Trp11 presents its broad indole ring from a helix in the N-terminal domain of glutathione S-transferase F14 from Arabidopsis thaliana. That domain is our target, and our starting point is a helical minibinder of 66 residues. Every structure and binding outcome here is computed rather than measured.

Target: SKMKLHCGFIWGNSAALFCINEKGLDFELVFVDWLAGEAKTKTFLSTLNPFGEVPVLEDGDLKLFEPKAITRYLAEQYKDVG

Starting binder: PKSLEEQLAELKAEAAKVPPGSKLRRMLDVDIAEMEAVIASGSTDPYEQRMATVLYNILMKQIRKQ

The predicted pose of the binder on its target:
Amino acid sequence: SKMKLHCGFIWGNSAALFCINEKGLDFELVFVDWLAGEAKTKTFLSTLNPFGEVPVLEDGDLKLFEPKAITRYLAEQYKDVG
Amino acid sequence: PKSLEEQLAELKAEAAKVPPGSKLRRMLDVDIAEMEAVIASGSTDPYEQRMATVLYNILMKQIRKQ
């Protein structure tokens, strides 16, 4: 399954995006309408991030939020890539 | 290689083709404003410039998928 990164505007989520890009990982960018409150919806809170923030990384069944957790995961899980 | 100004101009031209009010367009409008601010600041920081180019490429790819 393809990795997904849920993100609002790209400049605000740049650390995770930069890491994915530098490793050349194939991923799907899923836009979250942050200004319209999409990250605070019941669906987002219950399925992606209970704190209602982006970015959120999906890698298979795994869902990670917090930029440091995402970058640490990518560095360890894909350490032999890129 | 394209300058940040050339990249911004290209991004604006492609973003204008995206329907106003769409999720992608709202994201693009914010990201374009951020890139304009970087250029206007006169930053010579190589990391900031590389980051801007990387994000430009990602955004252009997303527009072209539409």
């Amino acid at each position: 399954s393809k990795m997904k990164l849920h993100c609002g505007f790209i400049w605000g989520n740049s650390a995770a995006l930069f890491c994915i890009n530098e490793k050349g990982l194939d991923f799907e960018l899923v836009f979250v309408d942050w200004l319209a409150g999409e990250a605070k919806t019941k669906t987002f809170l219950s399925t992606l991030n209970p704190f209602g923030e982006v970015p959120v990384l999906e890698d298979g069944d795994l869902k990670l939020f917090e930029p440091k957790a995402i970058t640490r995961y990518l560095a360890e899980q894909y350490k032999d890539v890129g | 290689p394209k300058s940040l100004e050339e990249q911004l101009a290209e991004l604006k031209a492609e973003a204008a083709k995206v329907p106003p009010g769409s999720k992608l367009r709202r994201m693009l409008d914010v990201d374009i404003a951020e890139m304009e601010a970087v250029i206007a600041s006169g930053s010579t920081d190589p990391y900031e410039q590389r980051m801007a180019t990387v994000l430009y490429n990602i955004l252009m790819k997303q527009i072209r998928k539409q």

The binder's second helix lies along target Phe9, Ile10, Trp11 and Phe31, while its third reaches across Ser14, Leu17 and Phe18. Each mutant is built on and compared with the baseline, the best design so far.

Should we expect R26M+M27W+Q62L to leave binding intact, or change it? The prediction is a change for the worse. Binder Arg26 had formed a salt bridge with target Asp33, while Met27 and Gln62 both touched target Phe31. The mutant cannot be placed reliably, so the lost charge and the bulky tryptophan are only suspects.

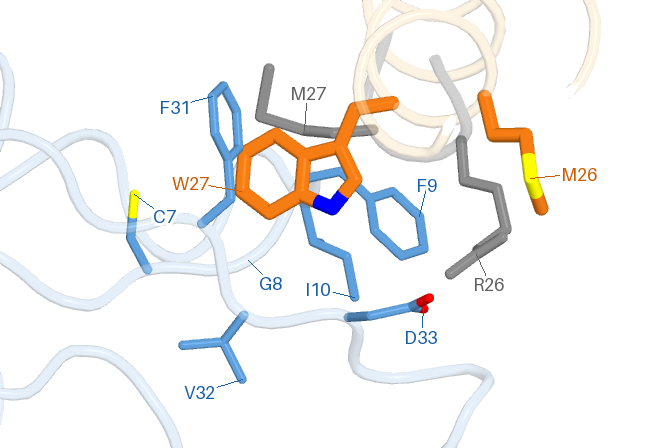
M27W and R26M near target Phe9, Phe31 and Asp33, with old side chains in gray, new ones in orange and target residues in blue. These views use one predicted model apiece and draw its polar contacts as dashes; a bond that most other predictions lack is treated as absent in the text.

Would R26E bind better or worse than the baseline? Worse, by prediction. This second-helix substitution puts a negative charge where arginine paired with target Asp33. Repulsion is a reasonable inference, though there is no dependable structure to confirm it.

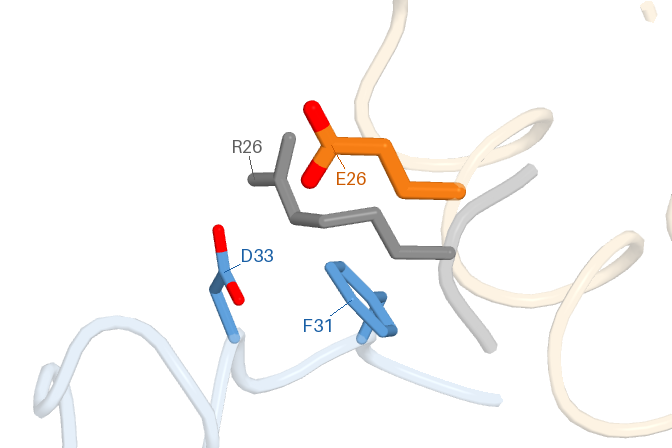
R26E beside target Phe31 and Asp33.

Gain, loss or no change from R26Y+D31T+M51A? A predicted loss. Besides Arg26, the binder gives up Asp31, which hydrogen-bonded to the backbone of target Ile10 and Trp11, and Met51, which covered target Ser14 and Phe18. The new arrangement is uncertain, and the blame cannot be divided.

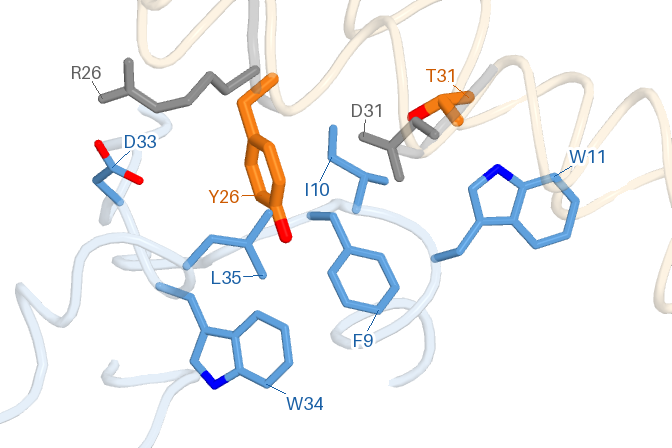
D31T and R26Y laid onto the baseline's pose, near target Ile10, Trp11 and Asp33.

Is it true that Y47V+M51L+Q62W would leave binding unaffected? Yes, predicted binding is essentially the same, and the baseline stays. Along the binder's third helix, Val47 loses tyrosine's contact with target Phe18, Leu51 keeps methionine's partners, and Trp62 adds a hydrogen bond to the backbone of target Leu29. Some second-helix contacts disappear, so gains and losses may cancel.

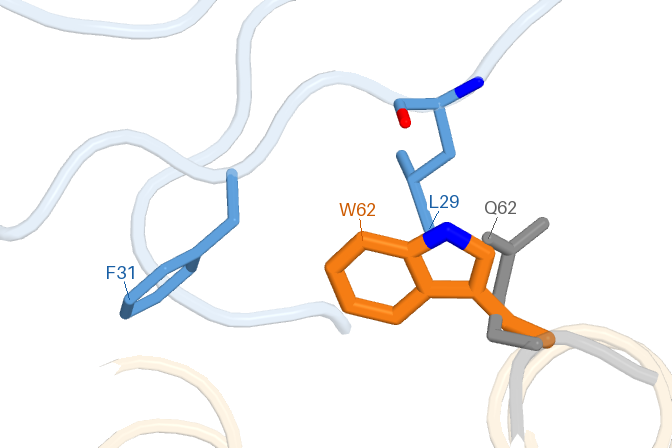
Q62W beside target Leu29 and Phe31.

Does D31F+V38F+M51Q make the binder stick better? Yes, predicted binding improves, and this becomes the baseline. The binder shifts, and its new Phe31 rests against target Ile10, giving up aspartate's hydrogen bonds. Binder Phe38 takes over valine's contact with target Trp11, and Gln51 meets that ring instead of Ser14 and Phe18. Added aromatic surface may suit this greasy patch, but no substitution earns the credit alone.

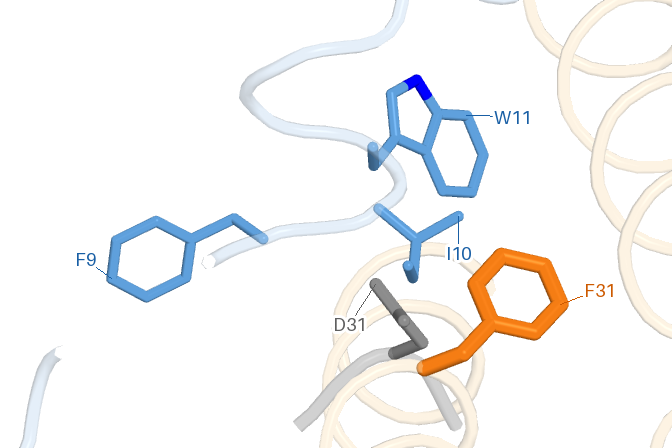
D31F with target Phe9, Ile10 and Trp11.

Should we expect M27T+Q51F to preserve binding, or alter it? Predicted binding changes greatly for the better, and both substitutions carry forward. Where glutamine touched only target Trp11, binder Phe51 nestles among Ile10, Trp11, Ser14, Leu17 and Phe18, apparently filling a largely hydrophobic hollow. Binder Thr27 makes a hydrogen bond that methionine lacked, to the backbone of target Phe31. The pose shifts again: binder Arg26 replaces Lys23 as the partner of target Glu38, and the binder's Phe31 reaches target Cys7 and Leu29.

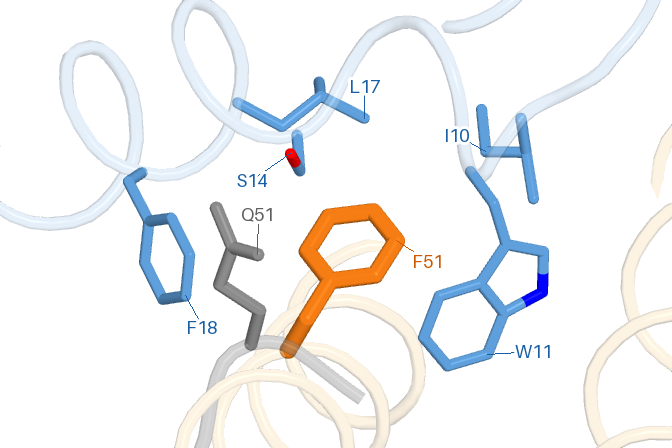
Q51F among target Ile10, Trp11, Ser14, Leu17 and Phe18.

Would R26Y+V30E+F51Y bind better or worse than this baseline? Far worse, the prediction says. Binder Tyr26 and Glu30 still touch target Phe31, but the bridge to Glu38 is gone, and a charge replaces valine against that ring. Binder Tyr51 contacts target Phe9 in place of Ile10, which also loses touch with binder Phe31 and Leu55. The added hydroxyl may unsettle the fit, though the other substitutions could matter as much.

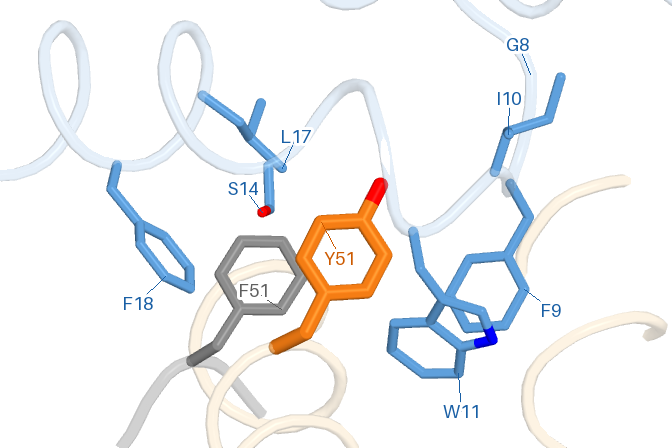
F51Y with target Phe9, Ile10, Trp11 and Phe18.

Gain, loss or no change from T27F+F31T? A large computed loss. This swap moves a ring one turn along the second helix. Binder Phe27 reaches target Ile10, Leu29 and Phe31 but lacks threonine's hydrogen bond, while Thr31 only grazes Ile10. Binder Lys23 takes target Glu38 back from Arg26. The composition is unchanged, so where the ring and hydroxyl sit seems to be what counts.

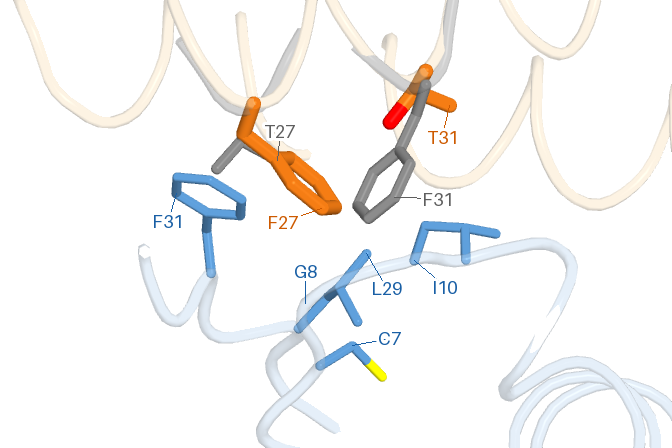
T27F and F31T near target Cys7, Ile10, Leu29 and Phe31, with the old binder laid onto the new pose.

Is it true that Y47F+F51A would make no difference? No, predicted binding drops sharply. Binder Phe47 keeps target Phe18 but has no hydroxyl to bond with Ser14. Ala51 merely brushes target Trp11 and Ser14, probably leaving empty the space that phenylalanine filled.

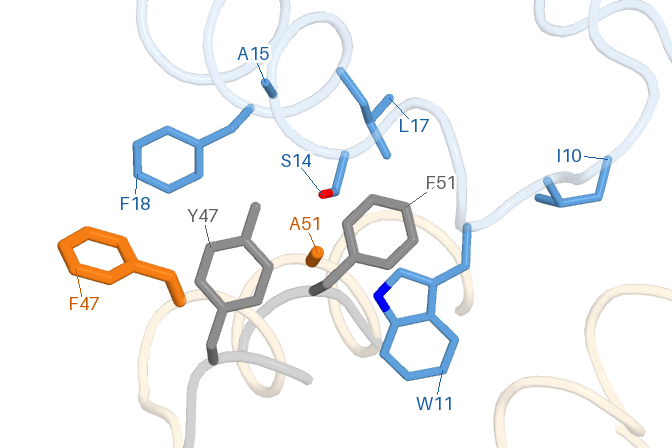
F51A and Y47F facing target Trp11, Ser14, Leu17 and Phe18.

Does M60I help the binder hold on? No, predicted binding stays roughly where it was, so Met60 remains. Neither side chain at this third-helix position makes lasting contact with the target, which fits the result.

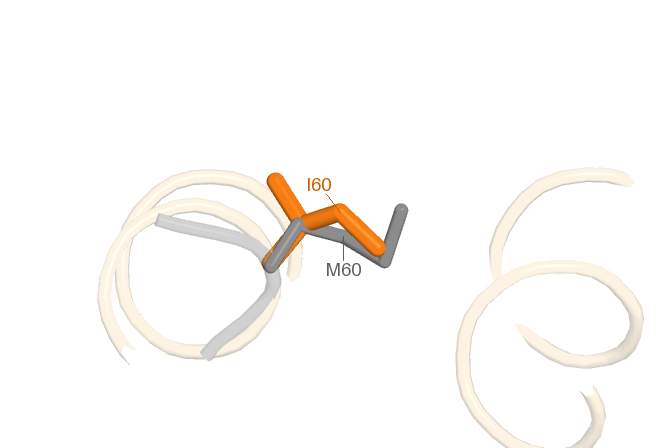
M60I, with no target residue close enough to draw.

Should we expect R26G+F51L+K65H to leave binding intact, or change it? The computed change is much for the worse. Binder Gly26 and His65 lose the salt bridges to target Glu38 and Asp26, respectively, and glycine may also loosen the second helix. Leu51 keeps most of phenylalanine's neighbors but misses target Ile10. Any of these could contribute.

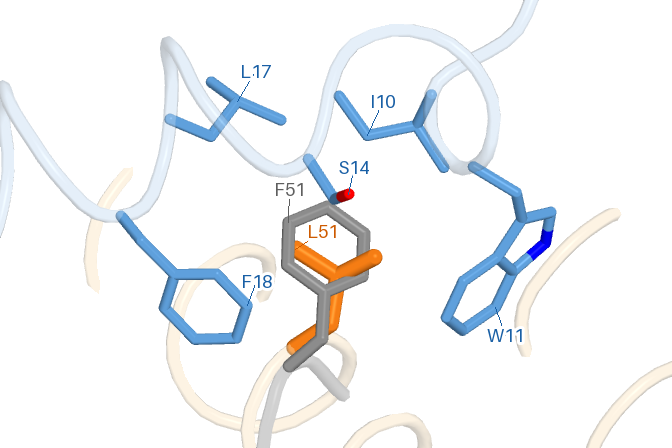
F51L among target Ile10, Trp11, Ser14, Leu17 and Phe18.

Would R26I+E34P+L59I bind better or worse than the baseline? It is predicted to be far worse. Binder Glu34 had lain against target Phe9, Ile10 and Trp11 and bonded to the Ile10 backbone, whereas Leu59 only skimmed target Leu29. Proline may distort the second helix, compounding the loss of Arg26, but no trustworthy pose emerges to show it.

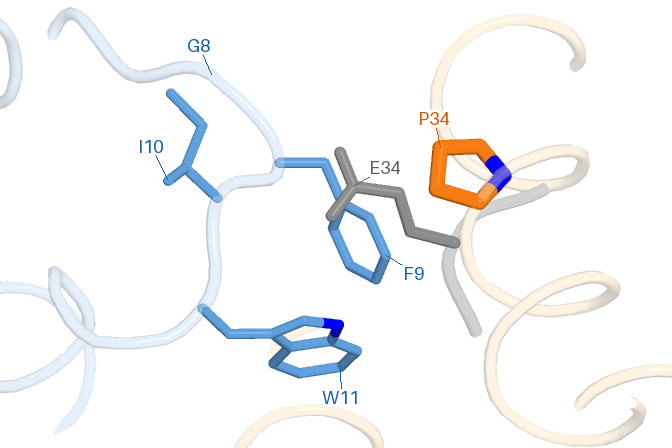
E34P beside target Gly8, Phe9, Ile10 and Trp11.

Gain, loss or no change from Q7K? A predicted gain, and Lys7 joins the baseline. This position lies in the binder's first helix and has no stable target contact before or after. Elsewhere, binder Gln62 trades contact with target Glu28 for a hydrogen bond to the backbone of Phe27. The contacts do not explain how lysine helps.

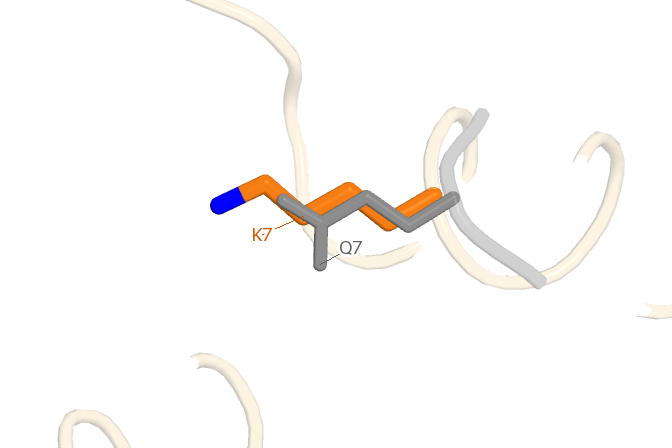
Q7K, with no target residue near enough to show.

Is it true that R26M+Y47N+E48I would leave binding unaffected? No, it is expected to fall steeply. The substitutions remove binder Arg26, the Tyr47 that met target Ser14 and Phe18, and the Glu48 that leaned on target Trp11. The modelled complex is too uncertain to say what their replacements do.

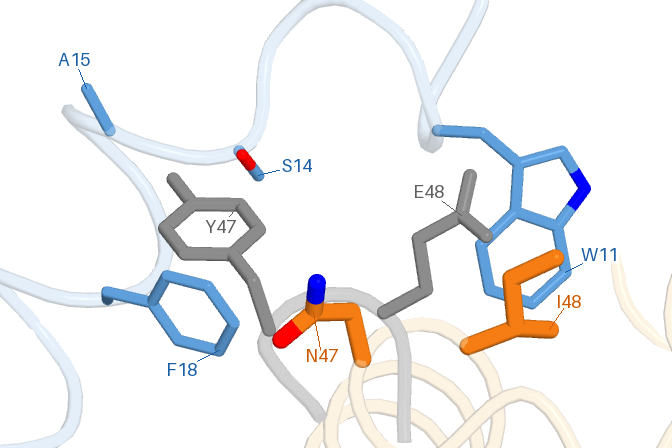
Y47N and E48I near target Trp11, Ser14 and Phe18.

Does Q62M make the binder stick better? No, it makes predicted binding worse. Near the end of the third helix, glutamine hydrogen-bonded to the backbone of target Phe27 and Leu29. Methionine touches Leu29 but cannot replace those bonds, suggesting that this stretch of backbone prefers a polar partner.

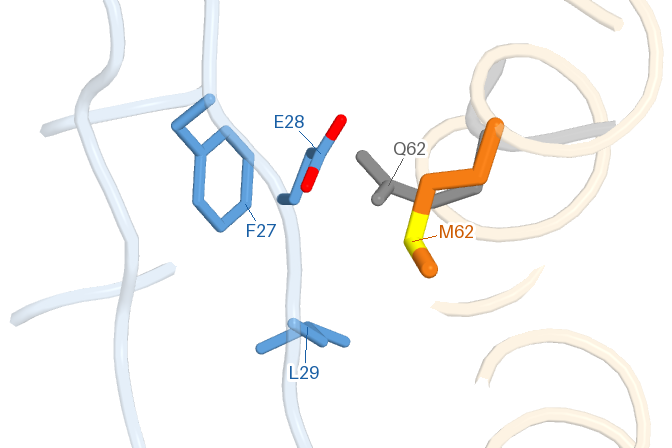
Q62M alongside target Phe27, Glu28 and Leu29.

Should we expect M35Y+F38M+I58F to preserve binding, or alter it? Predicted binding becomes far worse. Binder Phe38 had rested on target Trp11, which Met35 only brushed, and Ile58 sat against target Leu17 and Phe27. The new rings might crowd the interface, or the lost ring might be missed; without a reliable pose, both are guesses.

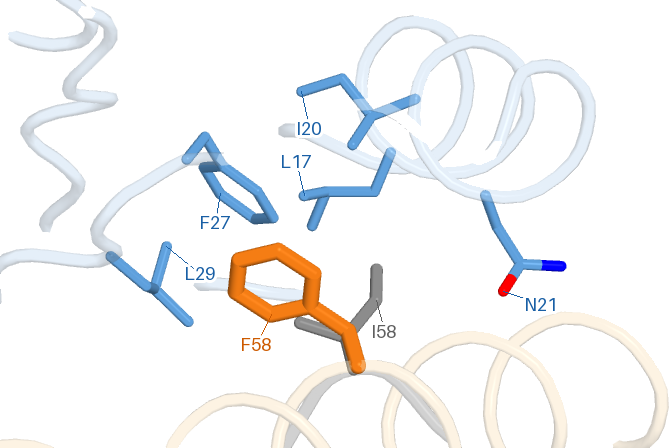
I58F laid onto the baseline's pose, near target Leu17, Asn21 and Phe27.

Would R26T+F38Q bind better or worse than the baseline? Worse, as modelled. Binder Thr26 hardly reaches target Phe31 and loses the bridge to Glu38, although Lys23 steps in, perhaps softening the cost. Binder Gln38 still meets target Trp11, but with an amide instead of a ring, and Glu48 loses its contact there.

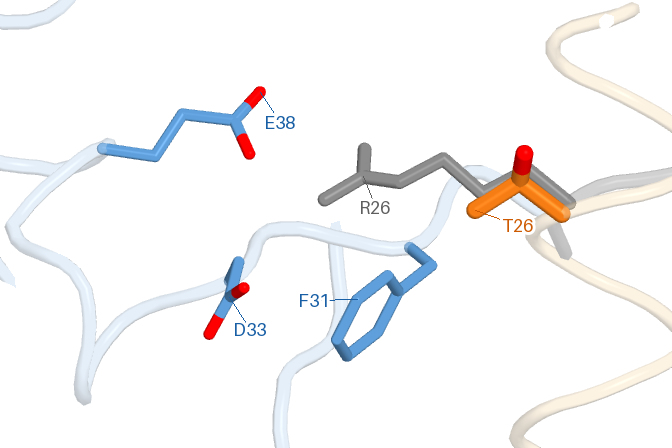
R26T with target Phe31, Asp33 and Glu38.

The best design overall is the baseline reached with Q7K. It carries Q7K+M27T+D31F+V38F+M51F relative to the start, is predicted to bind far better, and has a confidently modelled interface.

Final binder: PKSLEEKLAELKAEAAKVPPGSKLRRTLDVFIAEMEAFIASGSTDPYEQRFATVLYNILMKQIRKQ

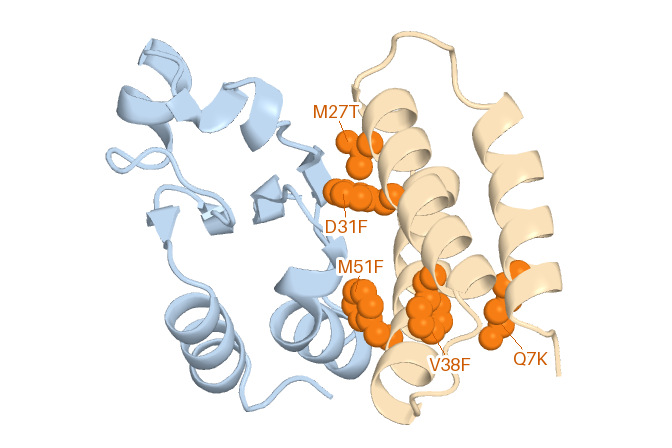
The whole final complex, with the target in pale blue, the binder in pale orange and side chains that differ from the start as orange spheres.

What does this target want from a binder? The predictions favor an aromatic center: binder Phe51 among target Ile10, Trp11, Leu17 and Phe18, binder Phe31 against target Cys7, Ile10, Leu29 and Phe31, and binder Phe38 on target Trp11. These rings were always changed alongside other residues, so their individual importance is inferred.

Around them, the predictions favor well-placed polar groups. Binder Thr27, Glu34 and Gln62 hydrogen-bond to the target's backbone, Tyr47 bonds to target Ser14, and positively charged Arg26 and Lys65 meet target Glu38 and Asp26. Single substitutions support Gln62, the unexplained Lys7 and, in the starting pose, arginine over glutamate at position 26.

The predictions argue against reversing that charge or trading Gln62's hydrogen bonds for hydrophobic contact. With less certainty, they also discourage shrinking the central rings, making them more polar, or putting proline or glycine into the second helix.